Minibinder recognition of ribosomal protein S6

The target is 30S ribosomal protein S6 from Kallipyga, a component of the small ribosomal subunit.

Target sequence: MNQYEMVVILRADVEEEDRKKVLNRLIDAIDETGKVLDLDEWGNRKLAYPIDFKKDGYYVVLTYEAEPETVQEVERRARILDNILRYLTVKKEA

The starting binder has 64 residues in three helices: NNISEKRKKEVRELAKEKAKEYKGEGIRYAIAAVMFYVLDYFGDLPPEKQQVYKIVEKVVKKLQ

A model of the two together, with the target as the first chain:
């Protein structure tokens, strides 16, 4: 199992309950064979450039342990969720 | 698998320029913001996100 850090940018105009539902979709995939280590909500911050004419996004950093196949599924879910603007996963060094 | 040395140099230069806009910000946020910018700027960067991340991390930390 490897450790990963995933930065997720959600639409800033999404209510907290819908943000929770989106994040739970990602967490559910992790929990099947891995483990969530940390969920760090940075809140609204400026985007590096506008996306869909929005200048802000809600940043969340999800740290987890998983097999590479699980990472692929987590990213697949992130790709199809309308409330996620961007995501990025990096493998952490041991 | 590997990005070329020429592309690494391009990533480094772009990251340096963009990171200036995040001086005084939290370092983890700055790294993330610059990463998203760099990855989108090139558009066609392959799955070498890990190599790009290491470059961006070093650049942002150096500018602190």
């Amino acid at each position: 199992m490897n450790q990963y850090e995933m930065v997720v940018i959600l639409r800033a105009d999404v209510e907290e309950e819908d943000r929770k539902k989106v994040l739970n979709r990602l967490i559910d995939a992790i929990d099947e064979t891995g483990k969530v280590l940390d969920l760090d909500e940075w809140g609204n911050r400026k985007l590096a450039y506008p996306i869909d004419f929005k200048k802000d996004g809600y940043y969340v950093v999800l740290t987890y342990e998983a097999e590479p196949e699980t990472v692929q599924e987590v990213e697949r879910r992130a790709r199809i969720l309308d409330n996620i603007l961007r995501y990025l996963t990096v493998k952490k060094e041991a | 698998n590997n990005i070329s040395e020429k592309r690494k140099k391009e990533v480094r230069e772009l990251a340096k320029e963009k990171a200036k806009e995040y001086k005084g910000e939290g370092i983890r946020y700055a790294i993330a913001a610059v990463m998203f910018y760099v990855l989108d700027y090139f558009g066609d960067l392959p799955p070498e996100k890990q190599q790009v991340y290491k470059i961006v991390e070093k650049v942002v930390k150096k500018l602190q």

The site lies on the target's β-sheet and an adjoining loop. It offers nonpolar and aromatic side chains (Val7, Ile9, Trp42, Tyr49, Tyr59, Leu88, Val90) alongside charged ones (Glu5, Asp40, Arg45, Arg86). None of these binders has been made or assayed; structures and binding effects alike are predictions. Each mutant is built from, and compared with, the incumbent, the best design so far.

1. Carrying R28Y/Y53M/K54R, the binder is predicted to bind far more weakly than the starting design, and cannot be placed reliably on the target. In the incumbent, Arg28 of helix 2 forms salt bridges with target Glu5 and Asp40 and rests on Trp42. Tyrosine cannot supply that charge, a plausible cause, though the three changes are not separated.

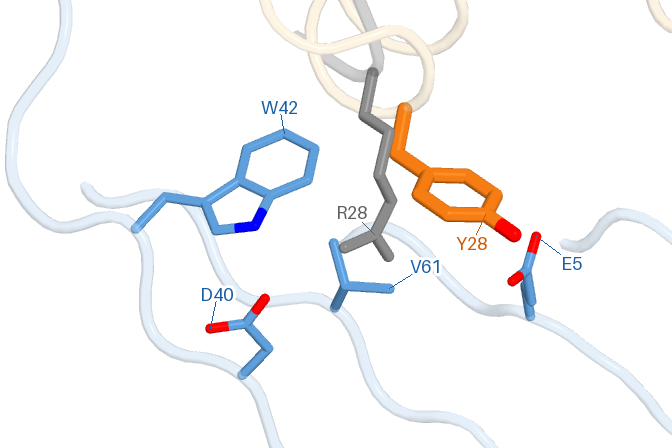
R28Y near target Glu5, Asp40 and Trp42, with the old side chain gray, the new one orange and target residues blue. The close-ups each come from a single predicted structure, whose polar contacts are dashed; a bond that most other predictions lack is treated as absent in the text.

2. Modeling suggests that with F36V/D40N the binder loses affinity. In helix 2, binder Phe36 covers target Val7, Ile9, Arg86, Tyr87 and Leu88; the smaller valine reaches only Arg86. Binder Asn40 keeps the hydrogen bond to target Tyr49 but, being neutral, gives up the salt bridge to Arg86. Either loss could matter.

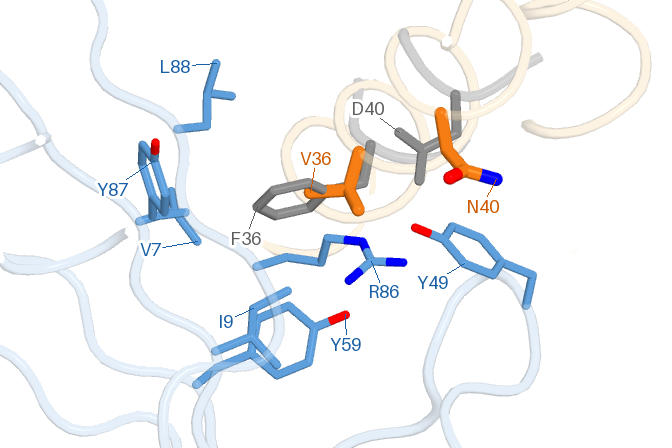
F36V/D40N with target Val7, Ile9, Tyr49, Arg86 and Leu88.

3. With Y29V/L39Y, both in helix 2, the modeled complex weakens. Valine retains Tyr29's contacts with target Trp42 and Arg45 but loses Tyr59 and the hydrogen bond to the Lys46 backbone. Binder Tyr39 also abandons target Leu88. New contacts elsewhere, including binder Glu25 with target Arg45, apparently do not compensate.

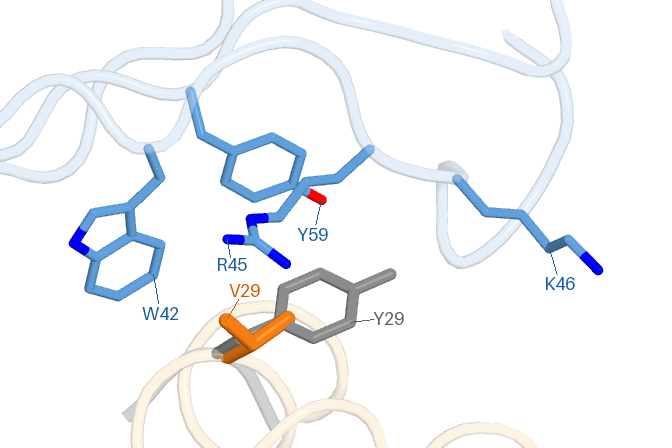
Y29V with target Trp42, Arg45, Lys46 and Tyr59.

4. The next mutant, Y29S/Y53F, is a much looser predicted binder than the incumbent. Binder Ser29 touches only target Trp42, while Phe53 in helix 3 still meets target Val90. Suspicion falls on position 29, where a hydroxyl on a short side chain seems no substitute for tyrosine's reach and surface.

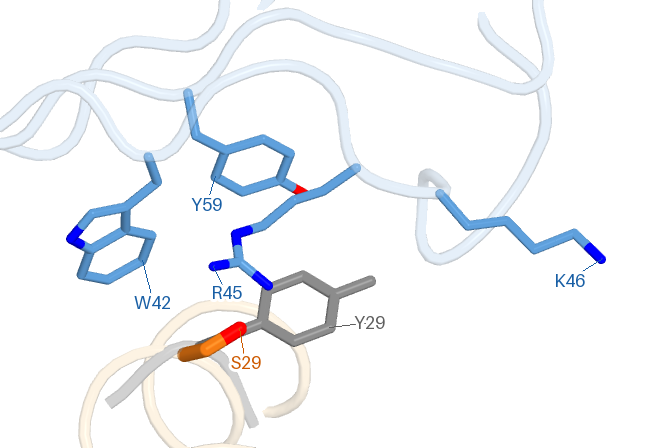
Y29S with target Trp42, Arg45, Lys46 and Tyr59.

5. Carrying A32F/F36Q/D40F, the binder forms a weaker computed interaction. Binder Phe32 extends alanine's contact with target Val7 to Glu5 and Leu88, but polar Gln36 leaves the nonpolar patch for target Ala48, Tyr49 and Tyr59. Binder Phe40 keeps its packing on target Tyr49 while forfeiting both the hydrogen bond and the salt bridge.

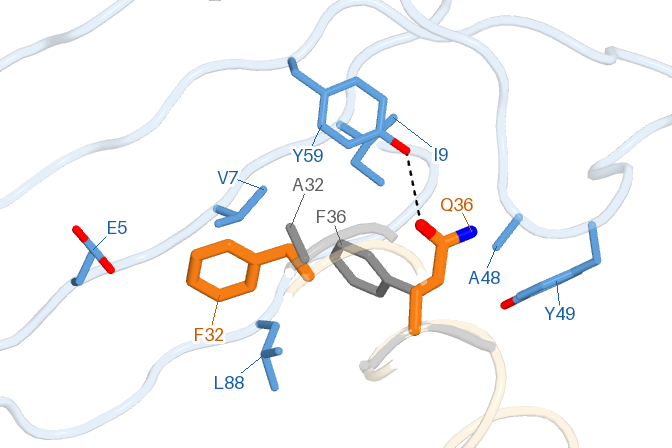
F36Q and A32F with target Glu5, Val7, Ala48, Tyr49, Tyr59 and Leu88.

6. Modeling indicates a large loss of affinity with A32V/F36Y/K49N. Binder Val32 adds contacts with target Trp42 and Tyr59, and Tyr36 hydrogen-bonds to the target backbone, while Asn49 in helix 3 loses the salt bridge to target Glu75. Burying a hydroxyl may be costly, but the contacts do not explain so large a drop.

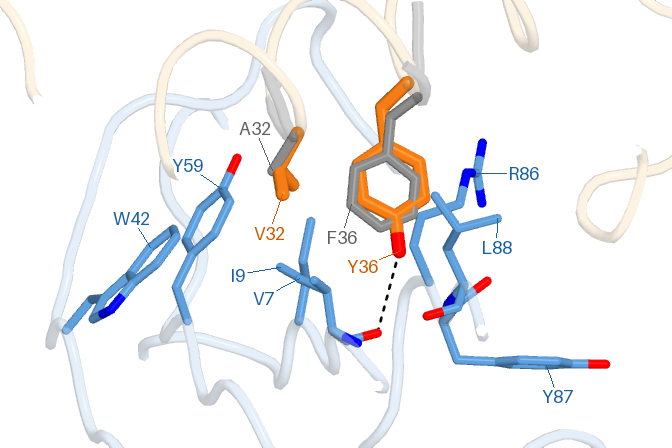
F36Y and A32V with target Val7, Trp42, Tyr59, Tyr87 and Leu88.

7. Owing to R28K/Y53V, the complex is expected to weaken. Binder Val53 still touches target Val90. Lys28 stays on target Trp42 but forms neither salt bridge, and binder Lys49 loses target Glu75. Charge alone seems insufficient at position 28; arginine's broad guanidinium group is probably better at spanning two carboxylates.

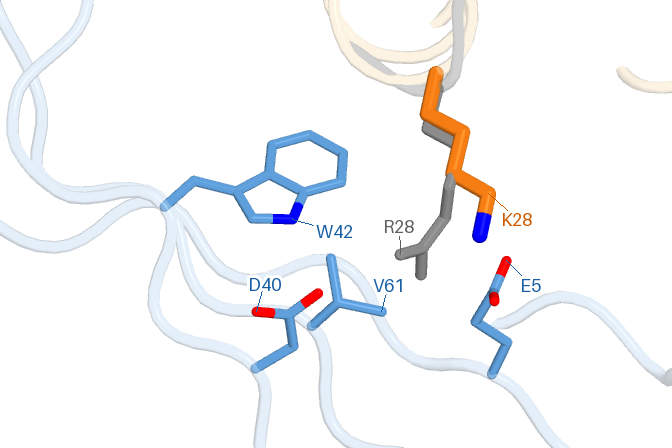
R28K with target Glu5, Asp40 and Trp42.

8. R28Y/D40N/K49E gives a far looser binder in the model. The three binder positions lose all their salt bridges, to target Glu5, Asp40, Arg86 and Glu75. The new side chains merely lie against target Trp42, Tyr49 and Leu88, which suggests that packing cannot replace these charge pairs.

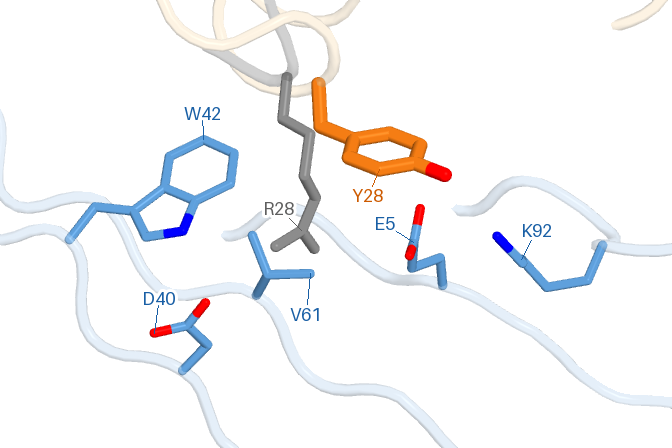
R28Y with target Glu5, Asp40 and Trp42.

9. Carrying Y29N/M35A, the binder has a much weaker predicted hold. Like valine, binder Asn29 keeps target Trp42 and Arg45 but misses Tyr59 and the Lys46 backbone. Ala35 in helix 2 only grazes target Leu88, which methionine packed against. Three smaller replacements for Tyr29 have now accompanied losses.

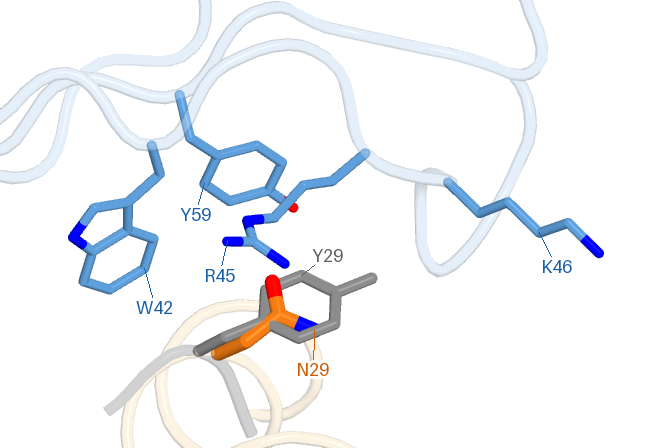
Y29N with target Trp42, Arg45, Lys46 and Tyr59.

10. Modeling suggests that affinity falls sharply with R28W/Q50I, and no dependable binding geometry emerges. Tryptophan cannot pair with the target's two acids, and isoleucine lacks the side-chain amide of binder Gln50, a helix 3 residue that hydrogen-bonds to the target Lys91 backbone.

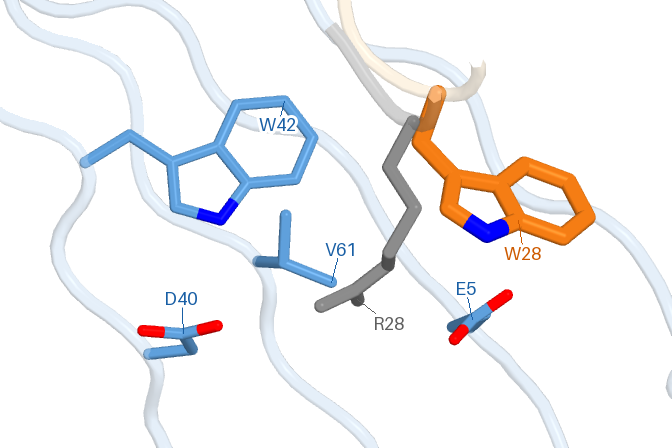
R28W with target Glu5, Asp40 and Trp42.

11. Owing to Y22F/F36I, the predicted complex strengthens, and this mutant becomes the incumbent. In helix 1, Tyr22 only brushed the target loop; Phe22 settles against its Lys46 and Ala48, and binder Glu21 gains a backbone hydrogen bond to Lys46. Binder Tyr37 picks up target Tyr49. Ile36 retains only target Arg86, so the closer loop fit is the likelier source of the gain.

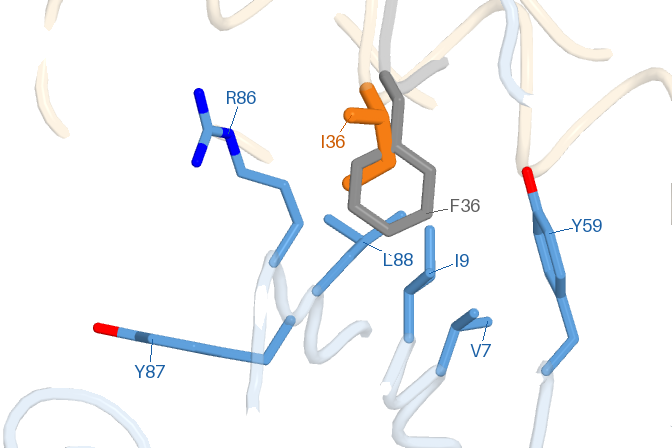
F36I with target Val7, Ile9, Arg86, Tyr87 and Leu88.

12. The A32K/A33V/D40P mutant is predicted to bind far more loosely, with no trustworthy placement. Lysine puts a long, charged side chain where alanine met target Val7, and valine adds bulk near target Ala48 and Tyr59. Proline removes the partner of target Arg86 and may distort helix 2.

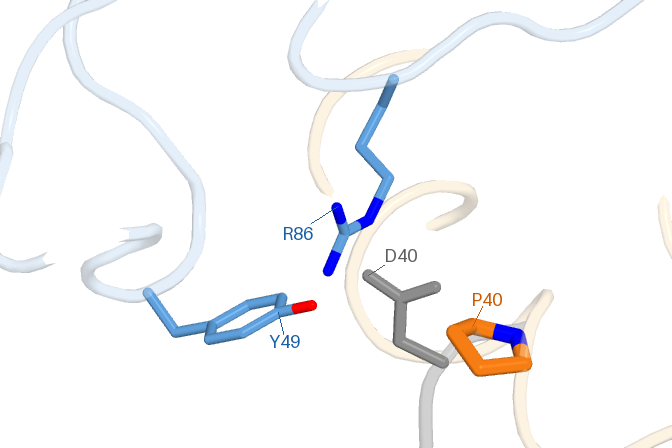
D40P, laid onto the incumbent's pose, with target Tyr49 and Arg86.

13. Carrying F22Y/Q50K, the binder makes a weaker modeled interaction. The restored tyrosine hydrogen-bonds to the target Ala48 backbone but loses phenylalanine's packing, and binder Glu21 releases target Lys46. Binder Lys50 trades packing on target Val90 and Lys91 for a salt bridge to Glu93.

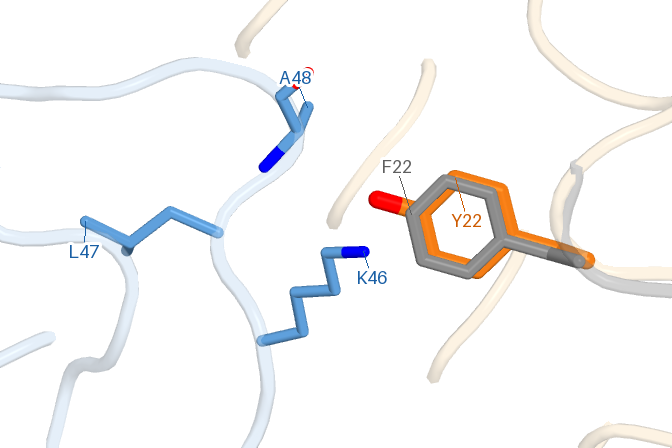
F22Y with target Lys46, Leu47 and Ala48.

14. Modeling suggests that F22Y/Y53F lowers affinity. Binder Phe53 preserves the contact with target Val90, but Tyr22 hardly meets the loop and the Glu21 hydrogen bond again disappears. Both reversions imply that the ring fits better here without a hydroxyl.

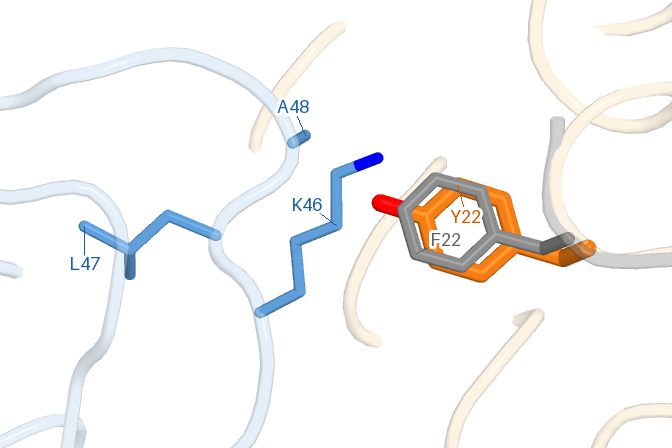
F22Y beside the target loop residues Lys46, Leu47 and Ala48.

15. With Y37G/E48Y/Q50N, the computed complex strengthens, and all three changes are kept. Gly37 gives up most of its contact with target Ala48 and Tyr49, Asn50 leaves target Val90 and Lys91, and binder loop position 48 has no lasting contact either way. Binder Ile36 now reaches target Ile9 and Leu88, and binder Lys18 replaces binder Asp40 against target Tyr49. Removing bulk may let the binder seat differently.

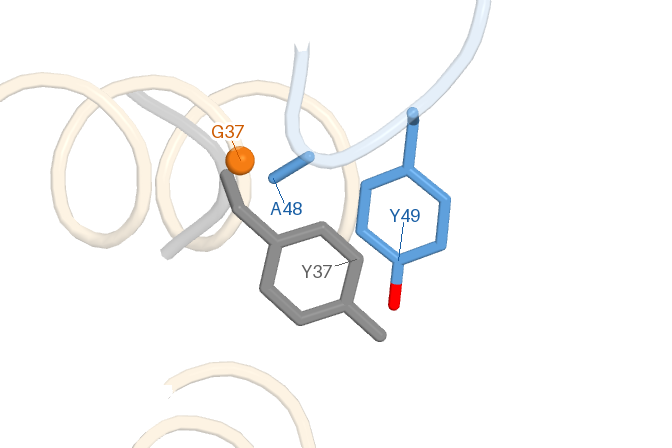
Y37G with target Ala48 and Tyr49.

16. M35S/G43P is a tighter predicted binder and becomes the incumbent. Ser35 largely withdraws from target Leu88, but binder Leu39 packs there and Ala33 reaches target Tyr59. Pro43 makes no steady contact and may stiffen the binder's loop. Neither change can be credited alone, but Met35 appears dispensable, which points to Y29N as the main problem in mutant 9.

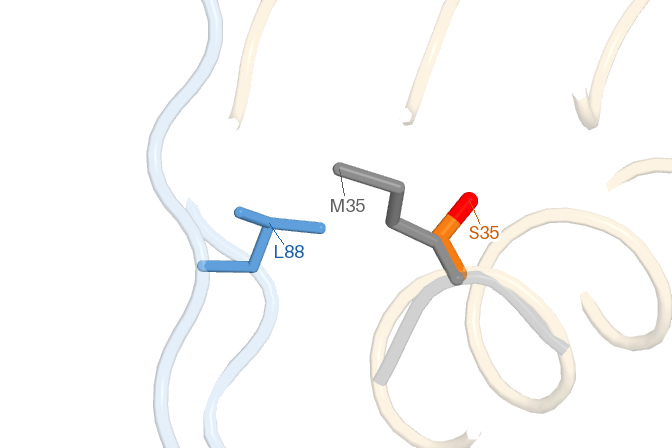
M35S with target Leu88.

17. Carrying K8R/E21G/Y53F, the binder is expected to bind much more weakly and adopts no reliable pose. In the incumbent, Lys8 of helix 1 has no steady target contact, Glu21 binds through its backbone, and Tyr53 packs on target Val90, as phenylalanine has also done. These contacts do not account for the loss.

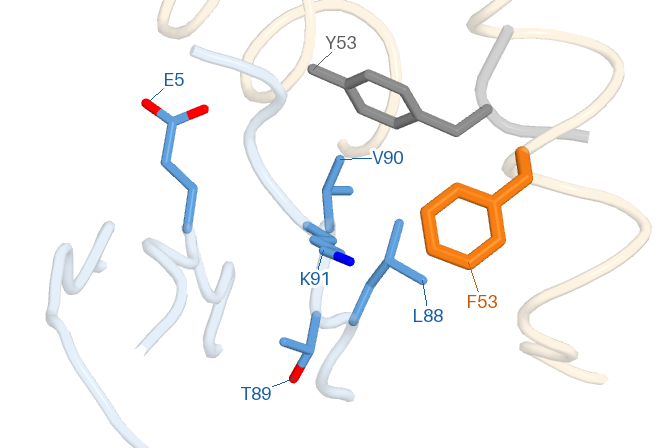
Y53F with target Leu88, Thr89, Val90 and Lys91.

18. Modeling suggests that with E21G/Y41K/K62E the binder retains about the same affinity, so the incumbent stays. Gly21 keeps the backbone hydrogen bond to target Lys46, which needs no side chain. Lys41 in helix 2 lies against target Tyr49 as tyrosine did, and binder position 62 remains out of contact. E21G alone is thus unlikely to explain mutant 17.

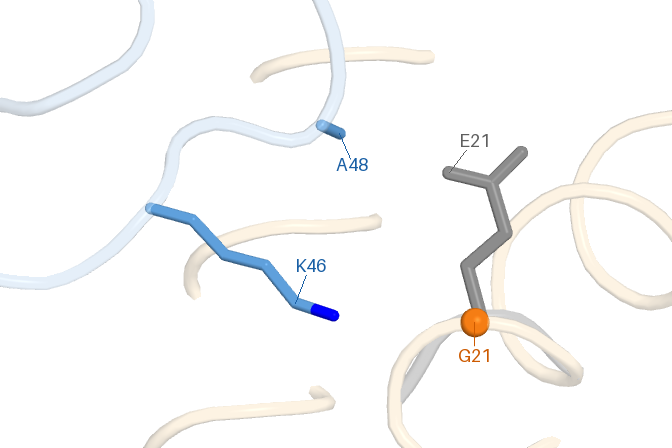
E21G with target Lys46 and Ala48.

19. With E10Q/G26S, the predicted complex holds about as before, and the changes are not kept. Neither position 10 in helix 1 nor the binder's loop position 26 engages the target steadily, before or after.

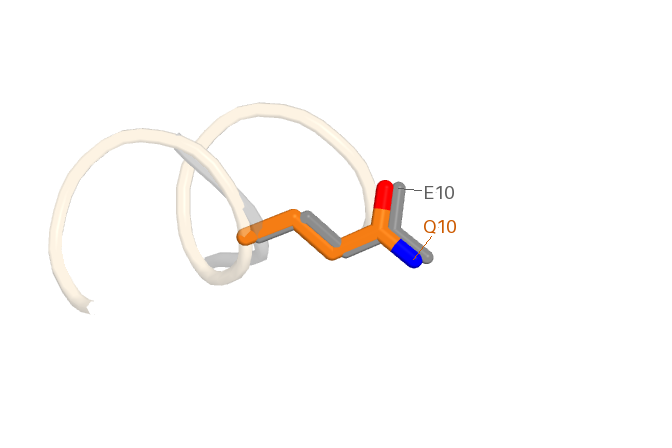
E10Q, with no target residue close enough to be drawn.

The best design is mutant 16, which carries Y22F/M35S/F36I/Y37G/G43P/E48Y/Q50N. It has a confidently modeled interface and is predicted to bind far better than the starting design.

Final sequence: NNISEKRKKEVRELAKEKAKEFKGEGIRYAIAAVSIGVLDYFPDLPPYKNQVYKIVEKVVKKLQ

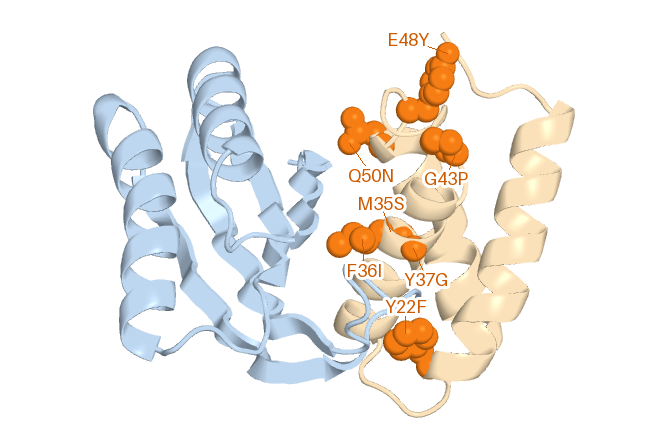
The final complex, with the target pale blue, the binder pale orange and side chains that differ from the start as orange spheres.

The predictions favor a binder anchored by helix 2: arginine at 28 to bridge target Glu5 and Asp40, tyrosine at 29 to span target Trp42, Arg45 and Tyr59 and bond to the Lys46 backbone, and aspartate at 40 to pair with target Arg86. Between them, alanines at 32 and 33 and the nonpolar Ile36 and Leu39 fit the target's sheet. Helix 1 holds the target loop through Lys18, the backbone at 21 and phenylalanine at 22. Helix 3 contributes Lys49 to target Glu75 and Tyr53 to target Val90. Small residues suit binder positions 35, 37 and 50 in the combinations tried.

The predictions disfavor replacing Arg28, shrinking Tyr29, removing the charge at binder position 40 or 49, enlarging Ala32, and adding polar groups to the side chains at 22 or 36. Every mutant combines several changes, so these preferences are inferences, firmest where different replacements repeatedly accompany a predicted loss.